User: The target is bacterial small ribosomal subunit protein bS20: MPNIKSAKKRVLVSKRRNAENTAKKSRVKTAVKKYNAAIAAGDVALAEQLLPATVSVIDRATSDGVFHPNTAARKKATLCRALDKLKKNA

The starting nanobody, numbered sequentially, is: EVQLVESGGGLVQAGGSLRLSCAASGRTSSIAYMGWFRQAPGKERTFVARIVSSTGSTYYADSVKGRFTISRDNAKNTVYLQMNSLKPEDTAIYYCAAAEPTPTYPIIAYWGQGTQVTVSS

Backbone model:
Amino acid sequence: MPNIKSAKKRVLVSKRRNAENTAKKSRVKTAVKKYNAAIAAGDVALAEQLLPATVSVIDRATSDGVFHPNTAARKKATLCRALDKLKKNA
Amino acid sequence: EVQLVESGGGLVQAGGSLRLSCAASGRTSSIAYMGWFRQAPGKERTFVARIVSSTGSTYYADSVKGRFTISRDNAKNTVYLQMNSLKPEDTAIYYCAAAEPTPTYPIIAYWGQGTQVTVSS
């Protein structure tokens, strides 16, 4: 039988970890949104300026366990493809 | 709904300078950016420079960076390309272009008729 104290502790730790992960996901979402706005405006210079910081926020969240490495790689690849497409469509 | 008219092309010696103008008329409020492309004889049309309408942010092809400057006069809806240190390789028809916004990224929807730039040795 599971230890009731251990189950209660796991529930509390899980709740705190979920709140922390939500905040970290929100920071990633905000950075990606700012970057995507630059892409939508056709602003290559601003997108190039924002890309390193946006990648850093994703990498930091991934290191903290918020994203699987494959998910983080896909997110970063999407950012890079958008910029490349904008440059090529120029 | 947008019309683009280029001017300022001509013949110039290598090392010289030339300034192109592109006047936009019509529904100019829907333009996300304006820019310049060029097409050398027998080659594909290639990107030269662009300027974002809302921010004035600029972007240049590597081959012209440091020699060409794109600018805009918002009051006249006119974009300029200052071309310095011209080379024979810059010889081309120069086209003004304007892009409309889409949900993801702007798409070029309007082209001018082109203006010839010839750089002699």

Expert: All structures and binding effects here are predicted, not measured.

User: Would Pro106Ile, in the binder's CDR3, likely compromise its hold on the target?

Expert: Yes, likely compromising it. Neither version has a reliable modelled position on the target, so contacts cannot explain why. Pro106 stays.

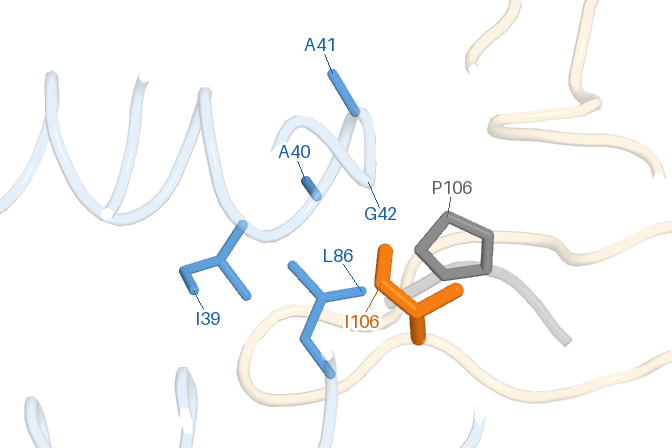
Pro106Ile, with the old side chain gray, the new one orange, and target residues including Ala40 and Leu86 blue. Here and below, any dashes link polar atoms that lie close in one sampled model; the text follows the consensus of the predictions, so the two can differ.

User: Does Val52Phe, in CDR2, make this binder stickier?

Expert: No, it is predicted to be less sticky. Again, neither design docks convincingly, leaving no contacts to compare. Val52 stays.

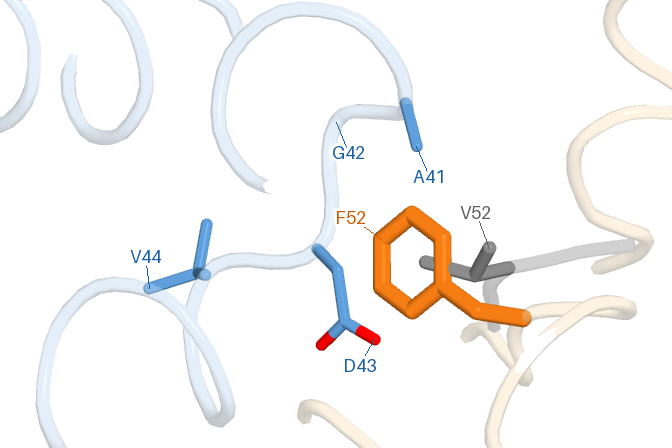
Val52Phe with target residues Ala41 through Val44.

User: How would Thr102Gly, in CDR3, change the interaction?

Expert: It is predicted to strengthen it, making this the best design so far. The binder now takes up a definite position, with Gly102 just grazing target Ala40. So little contact suggests an indirect benefit: glycine allows backbone shapes that threonine disfavors, which may help the loop settle.

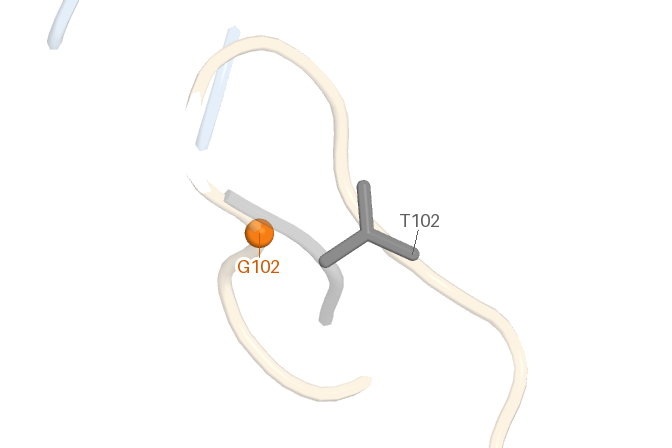
Close-up of Thr102Gly.

User: Would adding Tyr33Val, in CDR1, compromise the hold?

Expert: Yes, a weaker hold is expected, so Tyr33 stays. The tyrosine rests against target Gly42, whereas valine only brushes Ala41 and Gly42. Binder Tyr59 gains a hydrogen bond to the target's Lys87 backbone, but binder Ala32 comes off target Ala41, and binder Arg50 and Ser57 lose their hydrogen bonds to the target's Gly42 backbone and Asp43, respectively. The large ring may help position its neighbors.

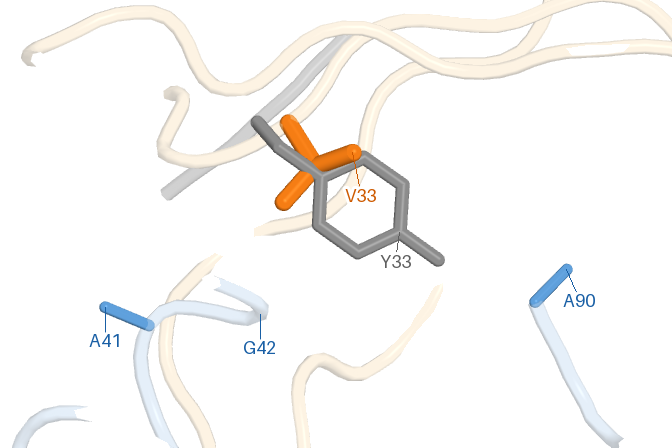
Tyr33Val with target Ala41, Gly42 and Ala90.

User: Does Tyr33His+Pro106Leu make the binder stickier?

Expert: No, it is predicted to be far less sticky, and both mutations are dropped. Binder Tyr33 lies against target Gly42, and binder Pro106 against target Ala40, Gly42 and Leu86, but the variant has no dependable placement. This trial cannot divide the blame between the two.

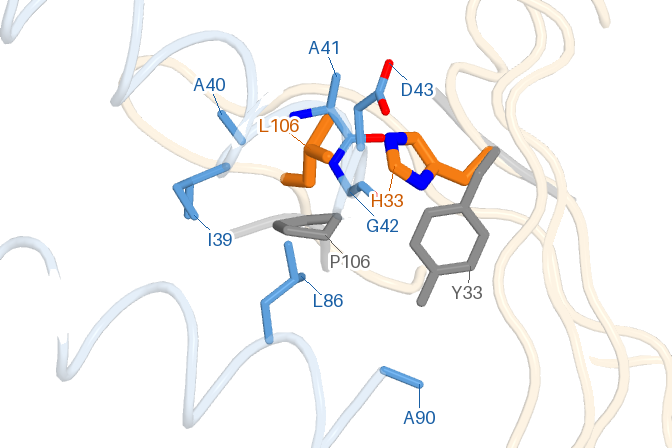
Tyr33His+Pro106Leu laid onto the earlier pose, with target residues including Ala40, Gly42 and Leu86.

User: How would Val52Ile+Ser54Arg, both in CDR2, change the interaction?

Expert: The pair is predicted to strengthen it, and both join the best design so far. Valine contacts target Asp43, while isoleucine, one carbon larger, also reaches Gly42. Binder Pro106 additionally picks up target Ala41. Neither serine nor arginine at binder position 54 makes a lasting contact. Better packing is a plausible reason, though neither mutation is tested alone.

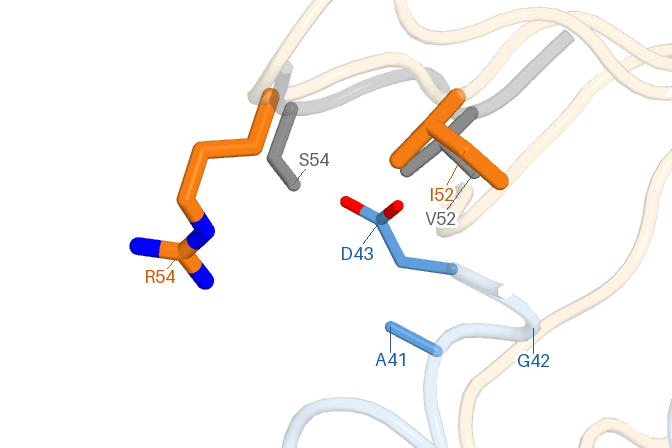
Val52Ile+Ser54Arg with target Ala41, Gly42 and Asp43.

User: Would Tyr33His+Tyr105Glu, in CDR1 and CDR3, compromise the hold?

Expert: Yes, the predicted loss is large, so neither is kept. Binder Tyr33 now only skims target Ala41 and Gly42, while binder Tyr105 sits against target Ile39, Ala82 and Lys85. The variant no longer docks reliably. Charged glutamate may be a poor substitute for a ring on these largely hydrocarbon side chains, but the histidine could also contribute.

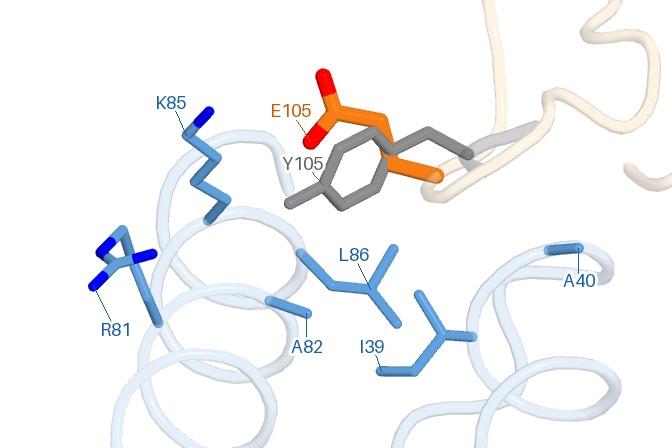
Tyr105Glu with target residues including Ile39, Ala82 and Lys85.

User: Does Thr55Ser, in CDR2, make the binder stickier?

Expert: No, it is modelled as about equally sticky, so Thr55 stays. Both residues carry a hydroxyl and hydrogen-bond to target Asp43, suggesting that threonine's methyl group matters little. Binder Ser57 loses its own bond to Asp43 without an evident net cost.

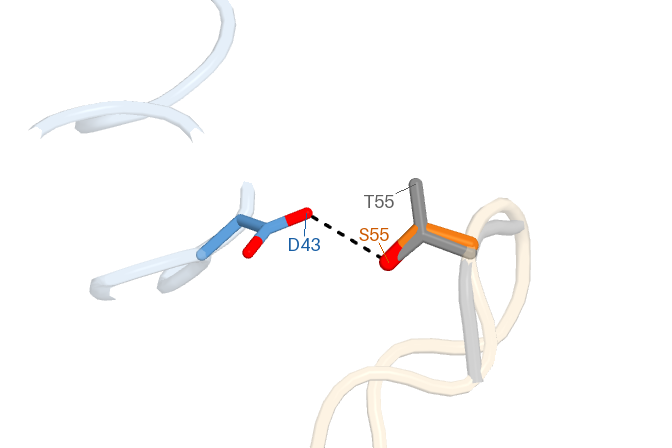
Thr55Ser with target Asp43.

User: How would Arg50Phe, in CDR2, change the interaction?

Expert: It is predicted to weaken it greatly, so Arg50 stays. Arginine hydrogen-bonds to the backbone of target Gly42. Phenylalanine's side chain cannot supply that bond, which may be why the variant finds no clear position.

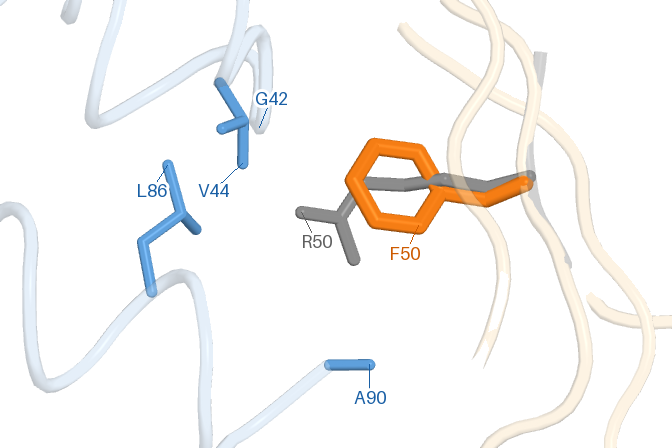
Arg50Phe laid onto the earlier pose, with target Gly42, Val44, Leu86 and Ala90.

User: Would Ser57Asn, also in CDR2, compromise the hold?

Expert: Unlikely; the hold is expected to tighten, and this becomes the best design so far. Asparagine keeps serine's hydrogen bond to target Asp43 and adds packing against Asp43 and Ala45. Its longer side chain seems to cover more surface while still suiting the acidic partner.

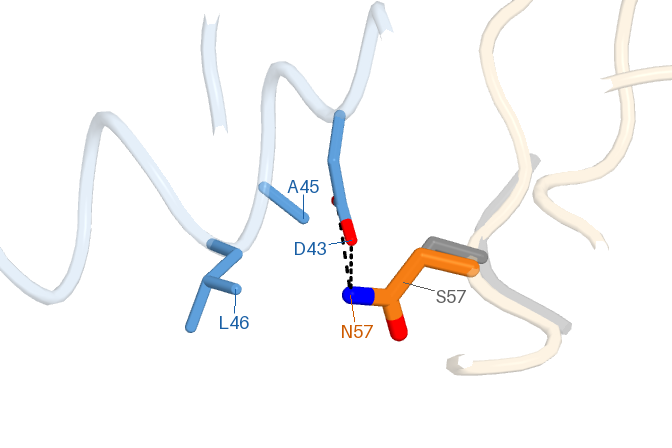
Ser57Asn with target Asp43, Ala45 and Leu46.

User: Does Tyr105His make the binder stickier?

Expert: No, it is computed to be less sticky, so Tyr105 stays. Tyrosine's packing against target Ile39, Ala82 and Lys85 gives way to glancing contact with Ile39 and Ala40. The backbone hydrogen bond between binder Thr104 and target Ala40 also disappears. The smaller, more polar ring probably bridges these helical residues less well.

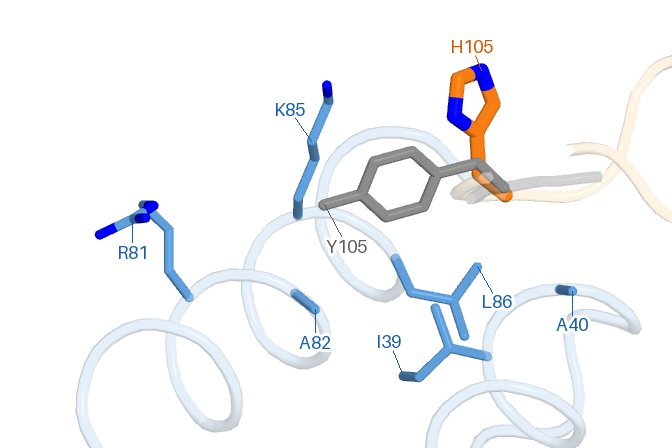
Tyr105His with target residues including Ile39, Ala40, Ala82 and Lys85.

User: How would Tyr105Asn+Pro106Ser change the interaction?

Expert: It is predicted to weaken it sharply, and neither is kept. Together the tyrosine and proline cover target Ile39 through Gly42, plus Ala82, Lys85 and Leu86. With small polar replacements, the binder's placement becomes uncertain. Lost nonpolar surface and a looser loop are plausible causes, though this trial cannot separate the mutations.

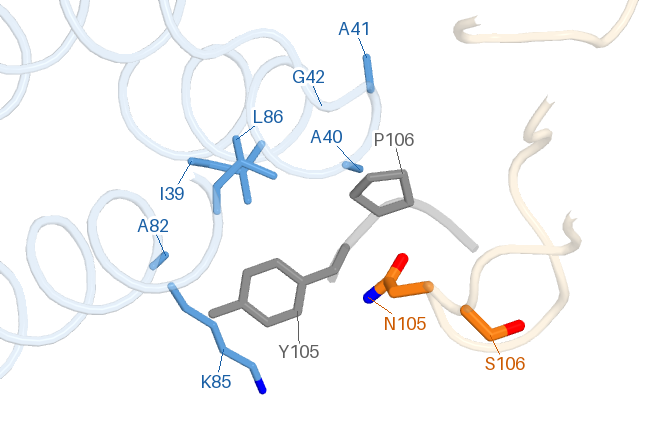
Tyr105Asn+Pro106Ser laid onto the earlier pose, with target residues including Ile39, Lys85 and Leu86.

User: Would Pro106Tyr compromise the hold?

Expert: Yes, severely, by prediction, so Pro106 stays. Proline nestles against target Ala40, Ala41, Gly42 and Leu86, while the tyrosine variant has no convincing fit. Since isoleucine also fares worse in the starting design, proline's compact, rigid ring may matter more than hydrophobic bulk.

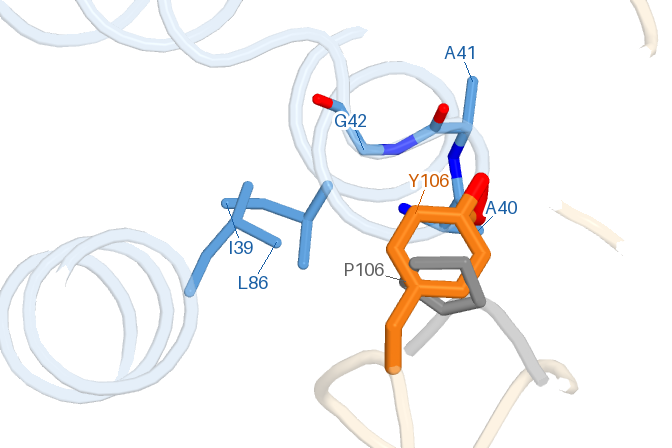
Pro106Tyr with target Ile39 through Gly42 and Leu86.

User: Does Tyr33Met+Ile52Tyr make the binder stickier?

Expert: No, it is predicted to be far less sticky, and both are dropped. Binder Tyr33 lightly meets target Ala41 and Gly42, and binder Ile52 presses against target Gly42 and Asp43, but the variant cannot be placed reliably. A ring may be too bulky at position 52, consistent with Val52Phe, although losing Tyr33 could also explain it.

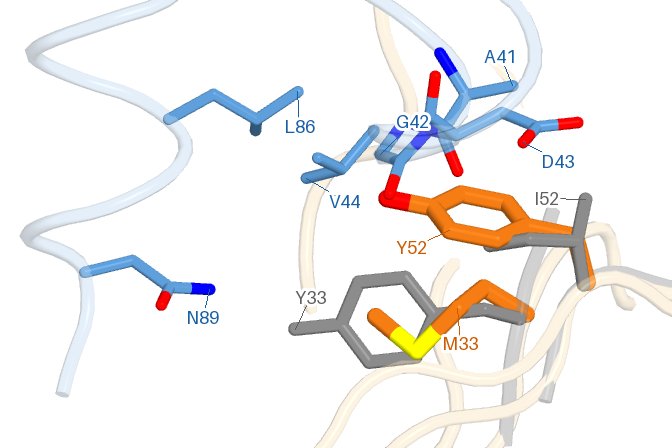
Tyr33Met+Ile52Tyr laid onto the earlier pose, with target residues including Ala41, Gly42 and Asp43.

User: How would Tyr33Ile change the interaction?

Expert: It is expected to weaken it greatly, so Tyr33 stays. Isoleucine sits against target Ala41, which tyrosine only grazes along with Gly42, but binder Tyr59 loses its packing on target Lys87. These contacts hardly explain so large a loss. As the valine trial suggests, tyrosine may support the surrounding binder surface.

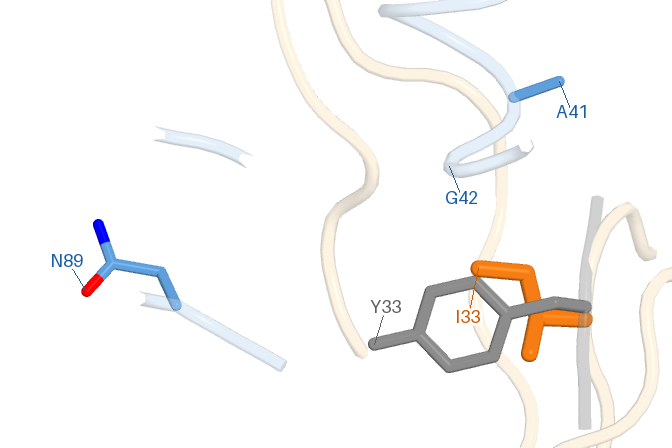
Tyr33Ile with target Ala41, Gly42 and Asn89.

User: Would Ile52His compromise the hold?

Expert: Yes, the modelled hold is far weaker, so Ile52 stays. Isoleucine fits against target Gly42 and Asp43, whereas the histidine variant has no settled position. Every variant with a ring here fares worse, suggesting that this spot suits a branched aliphatic side chain.

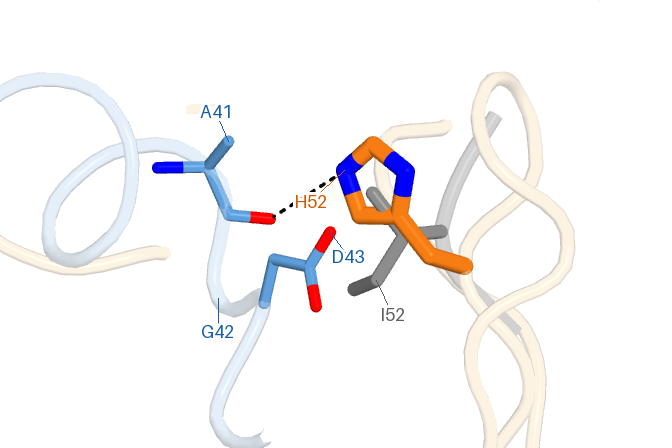
Ile52His with target Ala41, Gly42 and Asp43.

User: Which design is best overall?

Expert: The one carrying Val52Ile+Ser54Arg+Ser57Asn+Thr102Gly, which has a confidently modelled interface and is predicted to bind far better than the start.

Its sequence is: EVQLVESGGGLVQAGGSLRLSCAASGRTSSIAYMGWFRQAPGKERTFVARIISRTGNTYYADSVKGRFTISRDNAKNTVYLQMNSLKPEDTAIYYCAAAEPGPTYPIIAYWGQGTQVTVSS

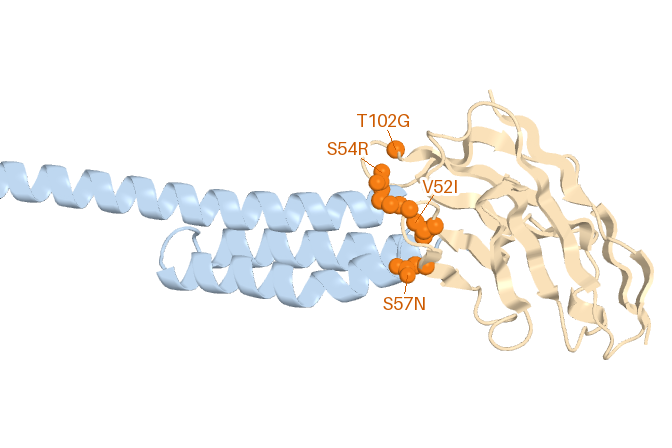
The final complex, with the target pale blue, the binder pale orange and the mutated side chains as orange spheres.

User: What does this target want from a binder?

Expert: The predictions favor a binder that grips the target's Gly42 and Asp43 loop and covers the neighboring helices.

In CDR2, they favor hydrogen-bond donors: Arg50 for the target's Gly42 backbone, and Asn57 plus threonine or serine at 55 for target Asp43, with aliphatic Ile52 against that loop. In CDR3, they favor a large aromatic Tyr105 across target Ile39, Ala82 and Lys85, and a compact Pro106 against target Ala40 through Gly42 and Leu86. Binder Pro101 and the Thr104 backbone engage target Ala40, perhaps helped by the flexibility of binder Gly102. Around these, binder Ala32 meets target Ala41, binder Phe47 meets target Ala90, and binder Tyr59 meets target Val44 and Lys87.

The predictions also favor keeping binder Tyr33 despite its light contact. They disfavor rings at binder position 52, phenylalanine at 50, smaller polar residues at 105, and replacing Pro106.